The target is glutaredoxin arsenate reductase, an enzyme that converts arsenate to arsenite; the sequence shown may be only one domain of it.

Target sequence: MTSRIFNVLFLCTGNSARSILAEAILNHVGGGRFHAESAGSHPAGRVNPLAIELLQRQGLPIAGLRSKNWDAFGARDGAPGLPNFDFVFTVCDNAAGELCPVWPGQPMTAHWGIADPAAAPGSDEARRRAFSLAFGQLNRRISLFVNLPFAKLEGMALQRRLDDIGRLRERGE

The binder is a minibinder of 66 residues, built from helices.

Starting design: QIEKIFEDEKKVEKFLKKRAKILKKLKKSGDNEGMNKTFRFLVELFEDYGTEDQMRKLLETLAEVL

The two are predicted to dock like this:
């Protein structure tokens, strides 16, 4: 059986919370069939400690997670030899309408925006709950994604499924 | 014969409820491979025979299980 590894990029403005969670989730649930990276348009420069805390509590690897500019992936001055992405997902609303770079290889793109857990008001505990909610939303979307029948879905059909996944409403409220 | 389910919205809903129960059992038993196979079978089936609205209902159902 021949199978390929799909390369996936998750984008968010700061690359410190939502896209970090998404990268970690996909590298875990993707079962070696996917390679995930993340980047931001205006990187915060560090991974949010609550994202790290949550990933550790979930038993997910945190090694190698870092906040970085999307230029690291050749959007403007990228390094030769980096793999082209097959999929690019925006996970915050600001990235959906921003001046998005032209990605080599013409990846399929979709918007999977979720609320910013780092911006949640209130106590530290309320913010931890917001991170748990964001994790759940990303985990469900990513788990659906990795189980799509890629051998049979192509073109517009695949695009529609990615968009449908992005429109799934938050569990609960 | 399975395609006849898609002619009746009540049959589609009943079919989805039965499959959701199966998926929940597979999840509880830790049978991730069985879950993934069932998931892919259902998406393929709904791509072949379902409407777009029926596909969206499937994806919502799968998300509830996951």
């Amino acid at each position: 059986m021949t199978s390929r590894i799909f390369n996936v990029l998750f984008l968010c403005t700061g690359n410190s919370a939502r896209s970090i969670l998404a990268e970690a989730i996909l590298n875990h649930v993707g079962g070696g069939r996917f390679h995930a990276e993340s980047a931001g348009s205006h990187p915060a420069g560090r991974v949010n400690p609550l994202a790290i805390e949550l990933l550790q509590r979930q038993g997910l690897p945190i090694a190698g997670l870092r906040s970085k500019n999307w230029d690291a992936f050749g959007a403007r001055d990228g390094a030769p030899g980096l793999p082209n992405f097959d999929f690019v997902f925006t996970v915050c609303d600001n990235a959906a309408g921003e001046l998005c770079p032209v990605w080599p290889g013409q990846p399929m793109t979709a918007h999977w925006g979720i609320a910013d857990p780092a911006a949640a008001p209130g106590s530290d505990e309320a913010r931890r709950r917001a991170f748990s909610l964001a994790f759940g939303q990303l985990n469900r979307r990513i788990s659906l994604f990795v189980n799509l029948p890629f051998a049979k879905l192509e073109g517009m059909a695949l695009q529609r499924r990615l968009d449908d996944i992005g429109r799934l409403r938050e569990r609960g409220e | 014969q399975i395609e006849k389910i898609f002619e009746d919205e009540k049959k589609v809903e009943k079919f989805l409820k039965k499959r959701a129960k199966i998926l929940k059992k597979l999840k509880k038993s830790g049978d991730n491979e069985g879950m993934n196979k069932t998931f892919r079978f259902l998406v393929e089936l709904f791509e072949d025979y379902g409407t777009e609205d029926q596909m969206r209902k499937l994806l919502e159902t799968l998300a509830e299980v996951l």

How does this starting design sit? Two of its helices, the third and fourth, lie against the target. The binder's third helix brings N36, F39, R40, V43, E44 and E47 to the end of one target helix, around L144 and N147, and to the loop that follows, with P149, K152 and L153. The binder's fourth helix brings E52, M55, R56, L59 and L62 to a second target helix, where R160, R161 and D164 supply charge, and back to L144. The binder's last residue, L66, rests on the target's S143 and L144. So the surface to be matched is mixed: greasy patches, a polar asparagine, and charges of both signs.

All the structures here, and all the effects on binding, are computed by a model that predicts structures and scores their interfaces; none is measured. Each mutant is compared with the running best, which at first is the starting design.

## E44Q

Problem: On the binder's third helix, E44 lies over the target's P149 and K152, its negative charge near the lysine's positive one. The edit E44Q keeps the length of the side chain but removes the charge. Is the mutant predicted to strengthen or weaken binding to the target?

Solution: Neither; predicted binding stays about the same, and the starting design remains the running best. Q44 still rests on K152 but no longer touches P149. Glutamine is close to glutamate in size, which probably lets it keep its place beside the lysine.

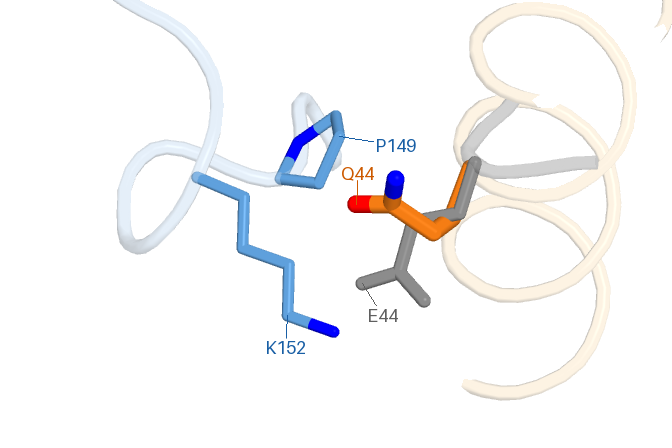
E44Q in close-up, with the old side chain in gray, the new one in orange, and the target's P149 and K152 in blue. Each close-up shows one of several predicted models, with close polar atoms joined by dashes; the discussion ignores those that don't recur across predictions.

## F39Y + L62M

Problem: F39, on the third helix, presses its ring against the target's L144 and N147. L62, on the fourth helix, also touches L144. This mutant carries two edits: F39Y adds a hydroxyl to the ring, and L62M swaps a branched greasy side chain for a flexible one. True or false: compared with the running best, F39Y + L62M changes binding to the target very little?

Solution: False; binding is predicted to improve, and this mutant becomes the running best. Y39 keeps its hold on L144 and N147, reaches L148, and hydrogen-bonds to the backbone of L144. M62 stays on L144. The new hydrogen bond, which phenylalanine cannot make, may well help, but the two edits came together and their shares cannot be separated.

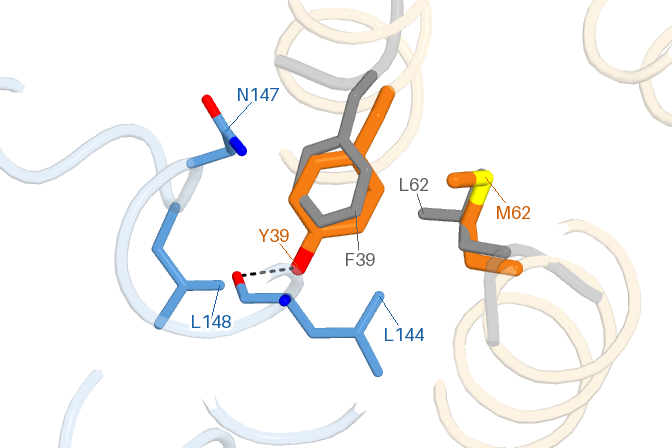
F39Y and L62M in close-up, with the target's L144, N147 and L148.

## V12F

Problem: V12 sits on the binder's second helix, away from the interface, with no steady contact to the target. The edit V12F puts a large aromatic ring there. Is binding impaired by V12F?

Solution: Not at all; it is predicted to be enhanced, and V12F joins the running best. Yet F12 does not touch the target either. At the interface, the binder's R40 gains a hydrogen bond to the backbone of N147 but loses its packing against N147 and L148, and Y39 lets go of L148. That is a mixed exchange, and the contacts do not explain the gain.

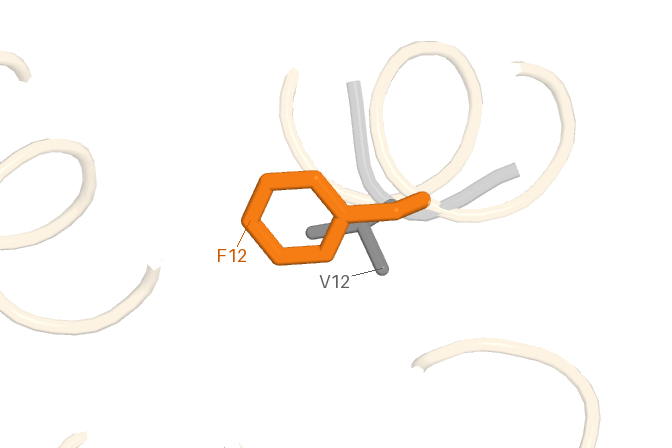
V12F in close-up, with no target residue near enough to be drawn.

## V43L

Problem: V43, on the third helix, fits against the target's P149. The edit V43L keeps the side chain greasy and makes it one carbon larger. Give a verdict on V43L: tighter, looser, or same binding?

Solution: Looser, by prediction, so the running best keeps its valine. L43 leaves P149 and leans on N147 and L148 instead. Meanwhile Y39 loses both its hydrogen bond and its packing at L144, and R40 loses its hydrogen bond to the backbone of N147, though it now packs on that residue. The likely reason is size: the larger side chain seems to disturb its neighbors more than its own new contacts repay.

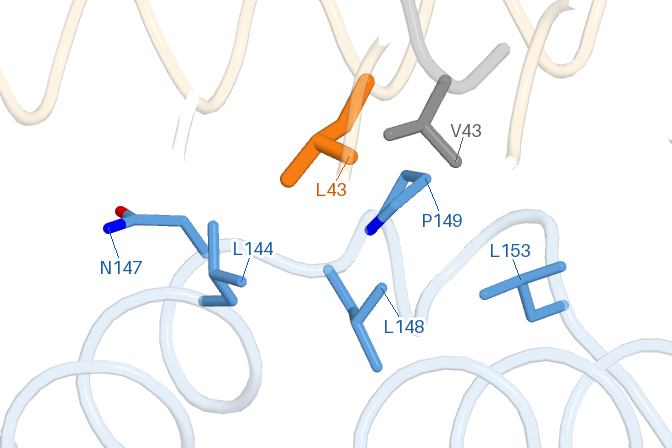
V43L in close-up, with the target's L144, N147, L148, P149 and L153.

## V43L + A63L

Problem: V43L returns with a partner. A63, on the fourth helix, only grazes the target's R140, L144 and L168, and the edit A63L gives it a much bulkier greasy side chain. V43 still starts from its place on P149. Does V43L + A63L reduce binding to the target?

Solution: Yes, it is predicted to reduce it, and the running best is unchanged. L63 gains real contact with R140, L168 and E170, and the binder's L59 now reaches L168. At the other position, L43 again moves to N147 and L148, and Y39 again loses L144. The added greasy contact evidently does not make up for what is lost, though this pair alone cannot say how much each edit costs.

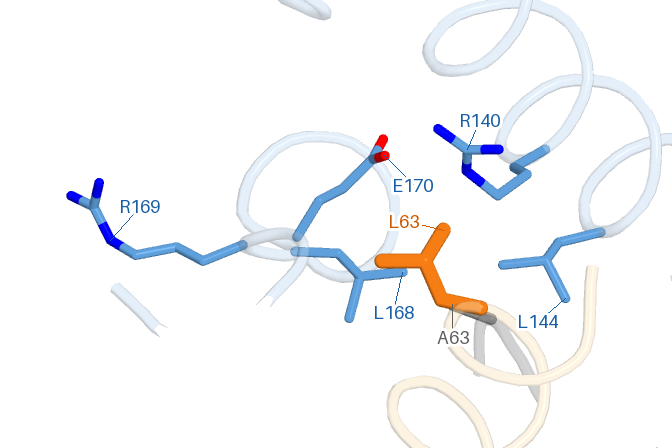
A63L in close-up, with the target's R140, L144, L168, R169 and E170.

## A63L

Problem: Now A63L stands alone, with V43 left in place. The alanine it replaces barely meets R140, L144 and L168. Is the mutant predicted to strengthen or weaken binding to the target?

Solution: It is predicted to weaken it, and by a wide margin; alanine stays in the running best. The binder settles in a different pose, where L63 lies against L144, D164 and I165. Perhaps there is too little room for leucine in the original arrangement. Why this single edit is predicted to do more harm than the pair with V43L is not clear from the contacts.

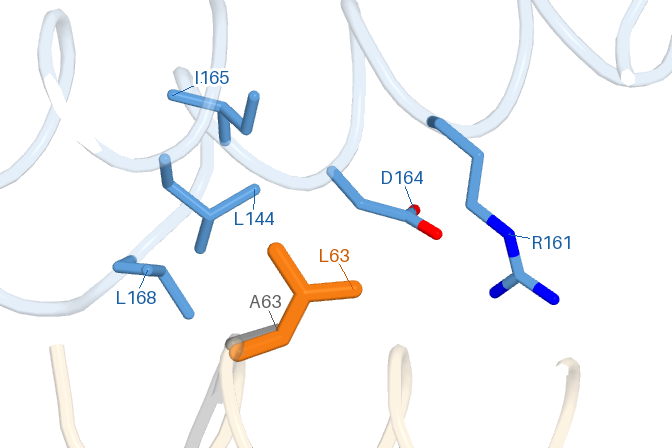
A63L in close-up, the old binder laid onto the new pose, with the target's L144, R161, D164, I165 and L168.

## N36R + E64D

Problem: N36, near the start of the third helix, hydrogen-bonds to the target's N147 and packs against it. E64, on the fourth helix, has no steady contact with the target. N36R brings in a long, positively charged side chain; E64D shortens an acid and keeps its charge. True or false: compared with the running best, N36R + E64D changes binding to the target very little?

Solution: False; binding is predicted to deteriorate, and the running best stands. R36 still lies on N147 but without the hydrogen bond, and D64 touches nothing steadily. Elsewhere R40 loses its hydrogen bond to the backbone of N147, M62 loses L144, and L66 loses R140. The missing polar contact at N36 is a plausible part of the cost, but the edits are not separated.

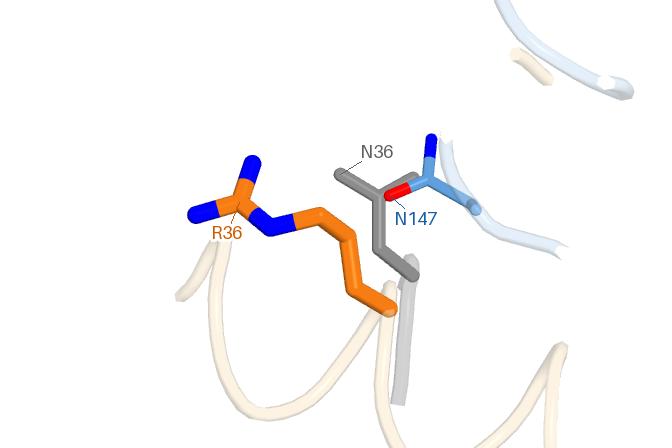
N36R in close-up, with the target's N147.

## Y39M

Problem: In the running best, Y39 packs on L144 and N147 and hydrogen-bonds to the backbone of L144. The edit Y39M keeps a sizeable greasy side chain but gives up both the ring and the hydroxyl. Is binding impaired by Y39M?

Solution: Yes, badly impaired, according to the prediction, and tyrosine stays. The pose shifts. M39 keeps N147 but loses L144 altogether, N36 no longer packs on N147, and R40 gives up its side-chain hydrogen bonds there for one from its own backbone. V43 and E47 find new contacts, on N147 and P149. Methionine has no hydroxyl with which to replace the lost hydrogen bond, which probably contributes.

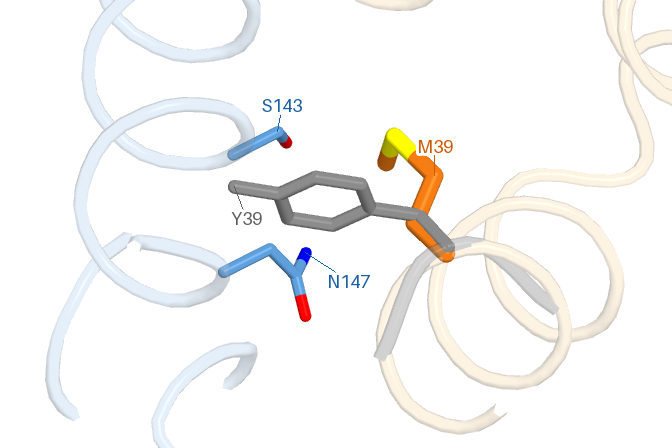
Y39M in close-up, the old binder laid onto the new pose, with the target's S143 and N147.

## M35L

Problem: M35 is next to N36 in the binder's third helix, yet it makes no steady contact with the target. The edit M35L exchanges one greasy side chain for another of similar size. Give a verdict on M35L: tighter, looser, or same binding?

Solution: Same, by prediction, and the running best keeps methionine. L35 has no steady target contact either, and the rest of the interface is unchanged. A like-for-like greasy swap away from the target would be expected to matter little.

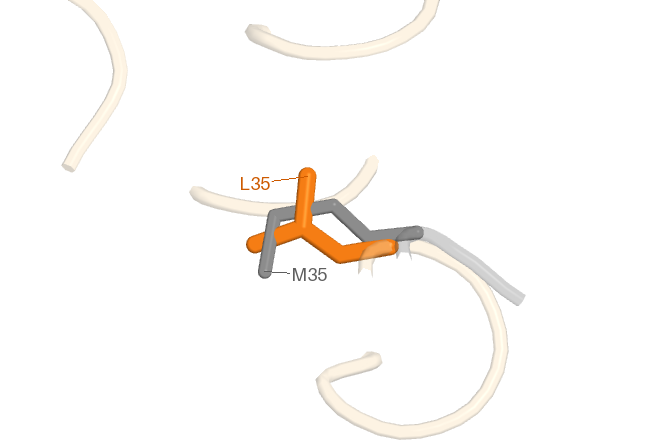
M35L in close-up, with no target residue near enough to be drawn.

## E52A + L59I

Problem: E52, on the fourth helix, forms salt bridges with the target's R160 and R161, though it also sits near the like charge of D164. L59, farther along that helix, packs on D164. E52A removes the acid; L59I changes only the branching of a greasy side chain. Does E52A + L59I reduce binding to the target?

Solution: Yes, it is predicted to reduce it greatly, and the running best is kept. A52 has no steady contact, while I59 remains on D164. Y39 also loses its hydrogen bond at L144, and E60 loses L168 as A63 gains it. Losing the attraction between E52 and two arginines is a likely contributor, but the pair does not prove which edit matters more.

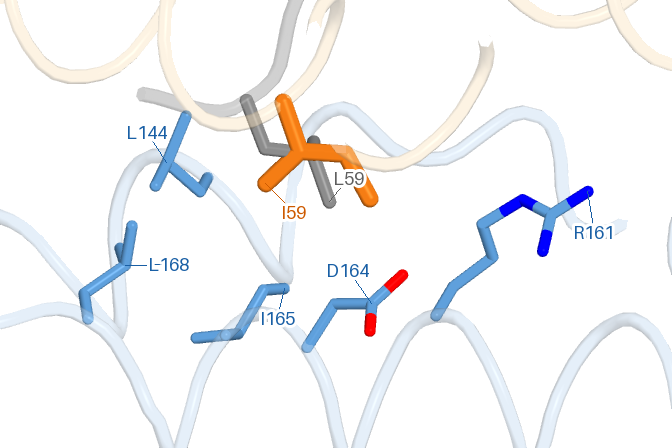
L59I in close-up, with the target's L144, R161, D164, I165 and L168.

## N36Y

Problem: N36 is small and polar, and it both hydrogen-bonds to N147 and packs on it. The edit N36Y puts a large aromatic side chain in that place. Is the mutant predicted to strengthen or weaken binding to the target?

Solution: It is predicted to weaken it, by a wide margin, so asparagine stays. The binder takes up a different pose, where Y36 meets L148, R161, D164 and I165 and hydrogen-bonds to D164. These are numerous contacts, but they belong to another arrangement. The tyrosine is probably too large for the spot that asparagine fills.

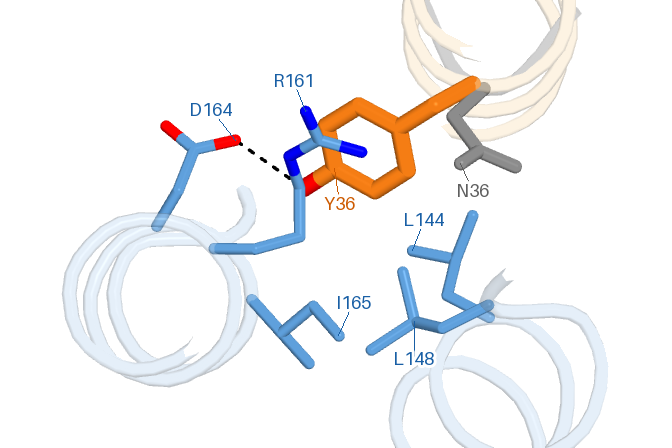
N36Y in close-up, the old binder laid onto the new pose, with the target's L144, L148, R161, D164 and I165.

## A63L + E64D

Problem: Two neighbors on the fourth helix change together. A63 grazes R140, L144 and L168; E64 has no steady target contact. A63L adds bulk, and E64D trims an acid by one carbon. True or false: compared with the running best, A63L + E64D changes binding to the target very little?

Solution: False; binding is predicted to deteriorate severely, and the running best does not change. The pose is again different, with L63 on L144, D164 and I165, just as when A63L stood alone. D64 still has no steady contact. Since A63L by itself fares just as poorly, its added bulk is the likelier source of the trouble.

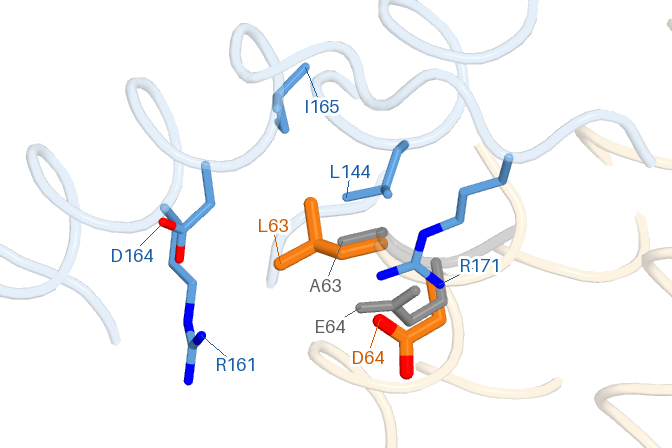
A63L and E64D in close-up, the old binder laid onto the new pose, with the target's L144, R161, D164, I165 and R171.

## N36D + E44D

Problem: N36 holds N147 by a hydrogen bond and by packing, while E44 covers P149 and K152. N36D turns a neutral side chain into a negative one of about the same size; E44D keeps the charge on a shorter side chain. Is binding impaired by N36D + E44D?

Solution: Yes, heavily impaired, by prediction, and the running best holds its place. The contacts look better than that. D36 keeps both its hydrogen bond and its packing at N147, and D44 forms a salt bridge with K152, though it loses P149. R40 moves its packing from P149 to N147. These changes do not account for so large a drop, and the two edits cannot be told apart.

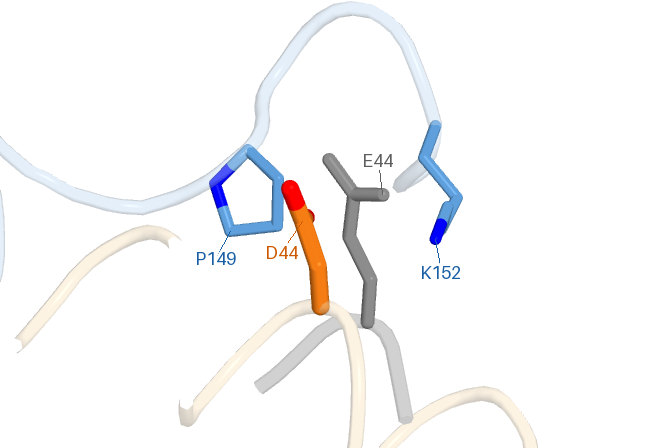
E44D in close-up, with the target's P149 and K152.

## R19Q

Problem: R19 lies on the binder's second helix and has no steady contact with the target. The edit R19Q removes its positive charge but leaves a polar side chain. Give a verdict on R19Q: tighter, looser, or same binding?

Solution: Same, as far as the model predicts, and the running best keeps R19. Q19 does not reach the target either. The one change at the interface is a hydrogen bond from the backbone of the binder's A63 to the target's R171, with no visible benefit. A polar swap this far from the target plausibly leaves the interface alone.

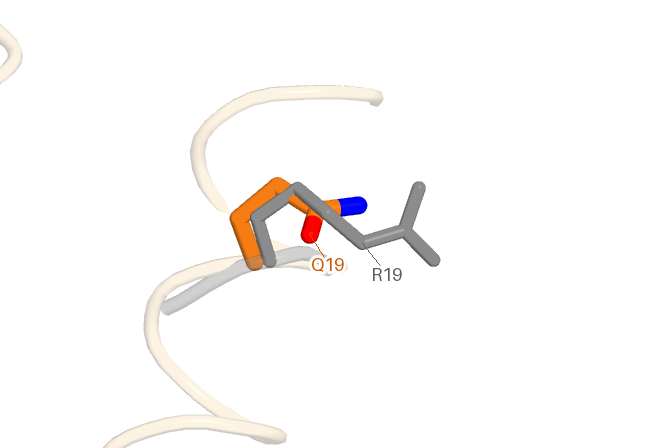
R19Q in close-up, with no target residue near enough to be drawn.

## Y39V

Problem: Y39 is back under test, with its packing on L144 and N147 and its hydrogen bond to the backbone of L144. The edit Y39V leaves a small, branched, greasy side chain. Does Y39V reduce binding to the target?

Solution: Yes, it is predicted to reduce it by a wide margin, and tyrosine remains in the running best. The binder adopts a different pose, and V39 touches only N147. Valine is much smaller than tyrosine and has no polar group, so it probably cannot fill the same space or restore the hydrogen bond.

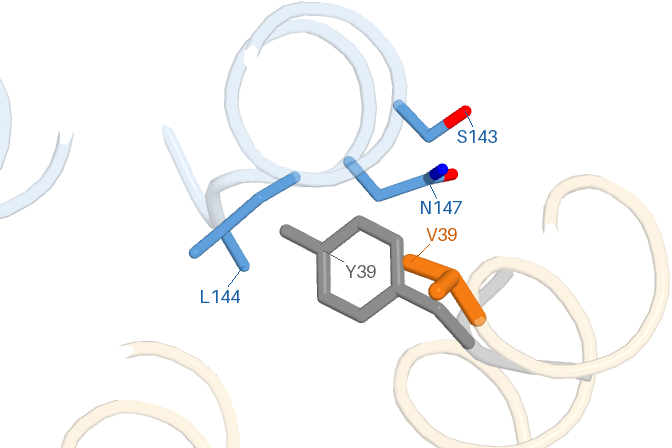
Y39V in close-up, the old binder laid onto the new pose, with the target's S143, L144 and N147.

## E60I + L66F

Problem: E60, on the fourth helix, packs on the target's L168. L66, at the binder's end, covers R140, S143 and L144. E60I trades an acid for a greasy side chain, and L66F trades a greasy chain for an aromatic ring. Is the mutant predicted to strengthen or weaken binding to the target?

Solution: It is predicted to weaken it, and the running best is unchanged. Both new side chains touch the same target residues as the old ones. The loss appears next door, where M62 no longer packs on L144. The larger ring of F66 may crowd that area, but with two edits at once this stays a guess.

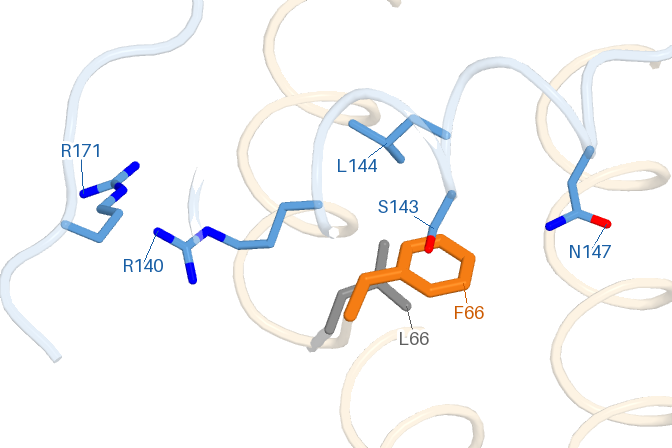
L66F in close-up, with the target's R140, S143, L144, N147 and R171.

## A63H

Problem: A63 is the small residue that only brushes R140, L144 and L168. The edit A63H brings a larger, polar, aromatic ring. True or false: compared with the running best, A63H changes binding to the target very little?

Solution: False; binding is predicted to deteriorate markedly, and alanine is kept. The pose shifts. H63 packs on L144, D164 and I165, and its backbone hydrogen-bonds to R140. In exchange, N36 stops packing on N147, Y39 and R40 lose their hydrogen bonds to the target's backbone, and the binder's K27 comes near the like charge of R140. Bulk at this position is the probable difficulty.

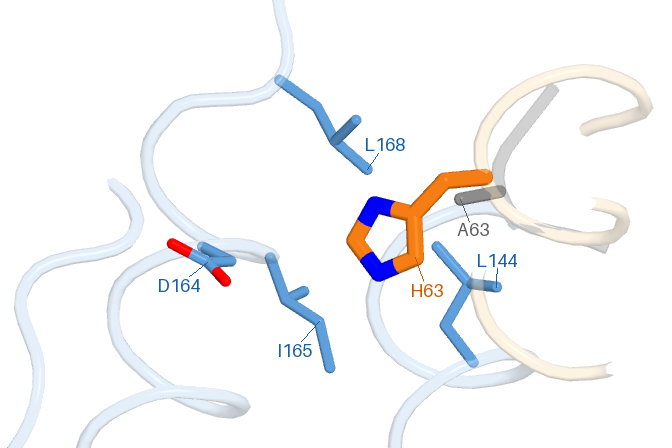
A63H in close-up, the old binder laid onto the new pose, with the target's L144, D164, I165 and L168.

## V43Q + E47L

Problem: V43 packs on P149. E47, one turn along the third helix, packs on L153 and R161 and forms a salt bridge with R161. V43Q makes a greasy position polar, and E47L makes a charged position greasy. Is binding impaired by V43Q + E47L?

Solution: Yes, strongly impaired, by prediction, and the running best stays as it is. Q43 hydrogen-bonds to the backbone of N147 and touches L148 and P149; L47 rests on K152 and L153. But the salt bridge with R161 is gone, and Y39 loses all its contact with L144. Leucine cannot replace a charge pair, which probably counts against the mutant, though the share of each edit is unknown.

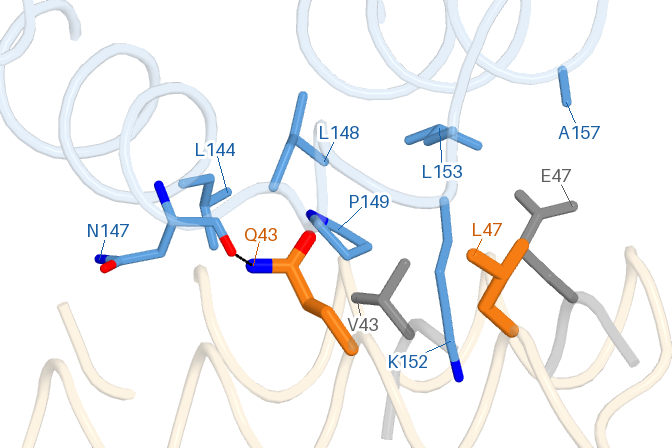
V43Q and E47L in close-up, with the target's L144, N147, L148, P149, K152, L153 and A157.

## F41Y + E64D

Problem: Neither F41, on the third helix, nor E64, on the fourth, has a steady contact with the target. F41Y adds a hydroxyl to a ring, and E64D shortens an acid. Does F41Y + E64D reduce binding to the target?

Solution: No, predicted binding holds at about the same level, and the running best is not replaced. Y41 remains clear of the target, and D64 just brushes R171. E47 loses its packing on R161. Both edits are chemically mild and lie outside the main contacts, which fits the small effect.

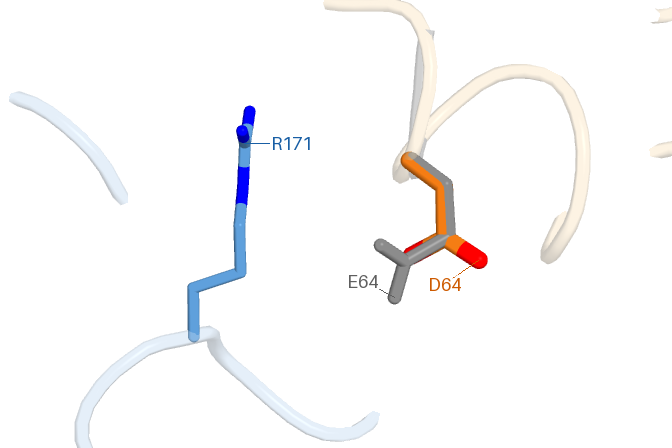
E64D in close-up, with the target's R171.

## Where the running best ends up

The overall best is the starting design with three edits, F39Y + L62M + V12F. It is predicted to bind far better than the starting design, and the model is confident of its interface.

Final design: QIEKIFEDEKKFEKFLKKRAKILKKLKKSGDNEGMNKTYRFLVELFEDYGTEDQMRKLLETMAEVL

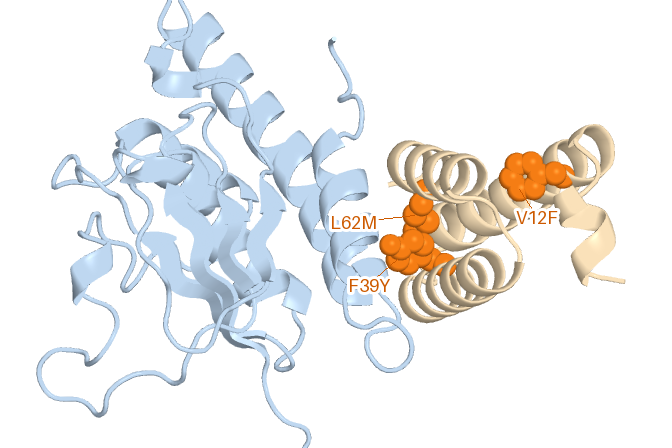
The whole final complex, with the target in pale blue, the binder in pale orange, and the side chains that differ from the starting design as orange spheres.

## What this target wants from a binder

Which positions carry the interface? Begin with the binder's Y39. The predictions favor an aromatic ring with a hydroxyl there, set against the target's L144 and N147; methionine and valine both fare far worse. Phenylalanine served in the starting design, and the step to tyrosine came with a gain shared with L62M.

Beside it, N36 meets N147. The predictions favor a small, neutral, polar side chain. Tyrosine alone is far worse, while arginine and aspartate also lose, each with a second edit alongside. V43 suits P149 as a compact greasy residue: leucine alone is worse, and glutamine does badly in a pair.

What of the charges? The target's R160 and R161 face the binder's E52 and E47, and keeping those acids is the cautious choice, though each was removed only with another edit. E44, near K152, tolerates glutamine in the starting design; its change to aspartate was never tested alone.

On the fourth helix, M62 and L66 give greasy cover to L144, and A63 should stay small, since leucine and histidine are both predicted to be far worse. More contacts there do not mean better binding.

Away from the target, mild swaps at M35 and R19 change little, yet V12F helps for reasons the contacts do not show. So the predictions favor keeping the tyrosine, the asparagine and the small alanine, matching charge with charge, and avoiding bulk that moves the binder out of its pose.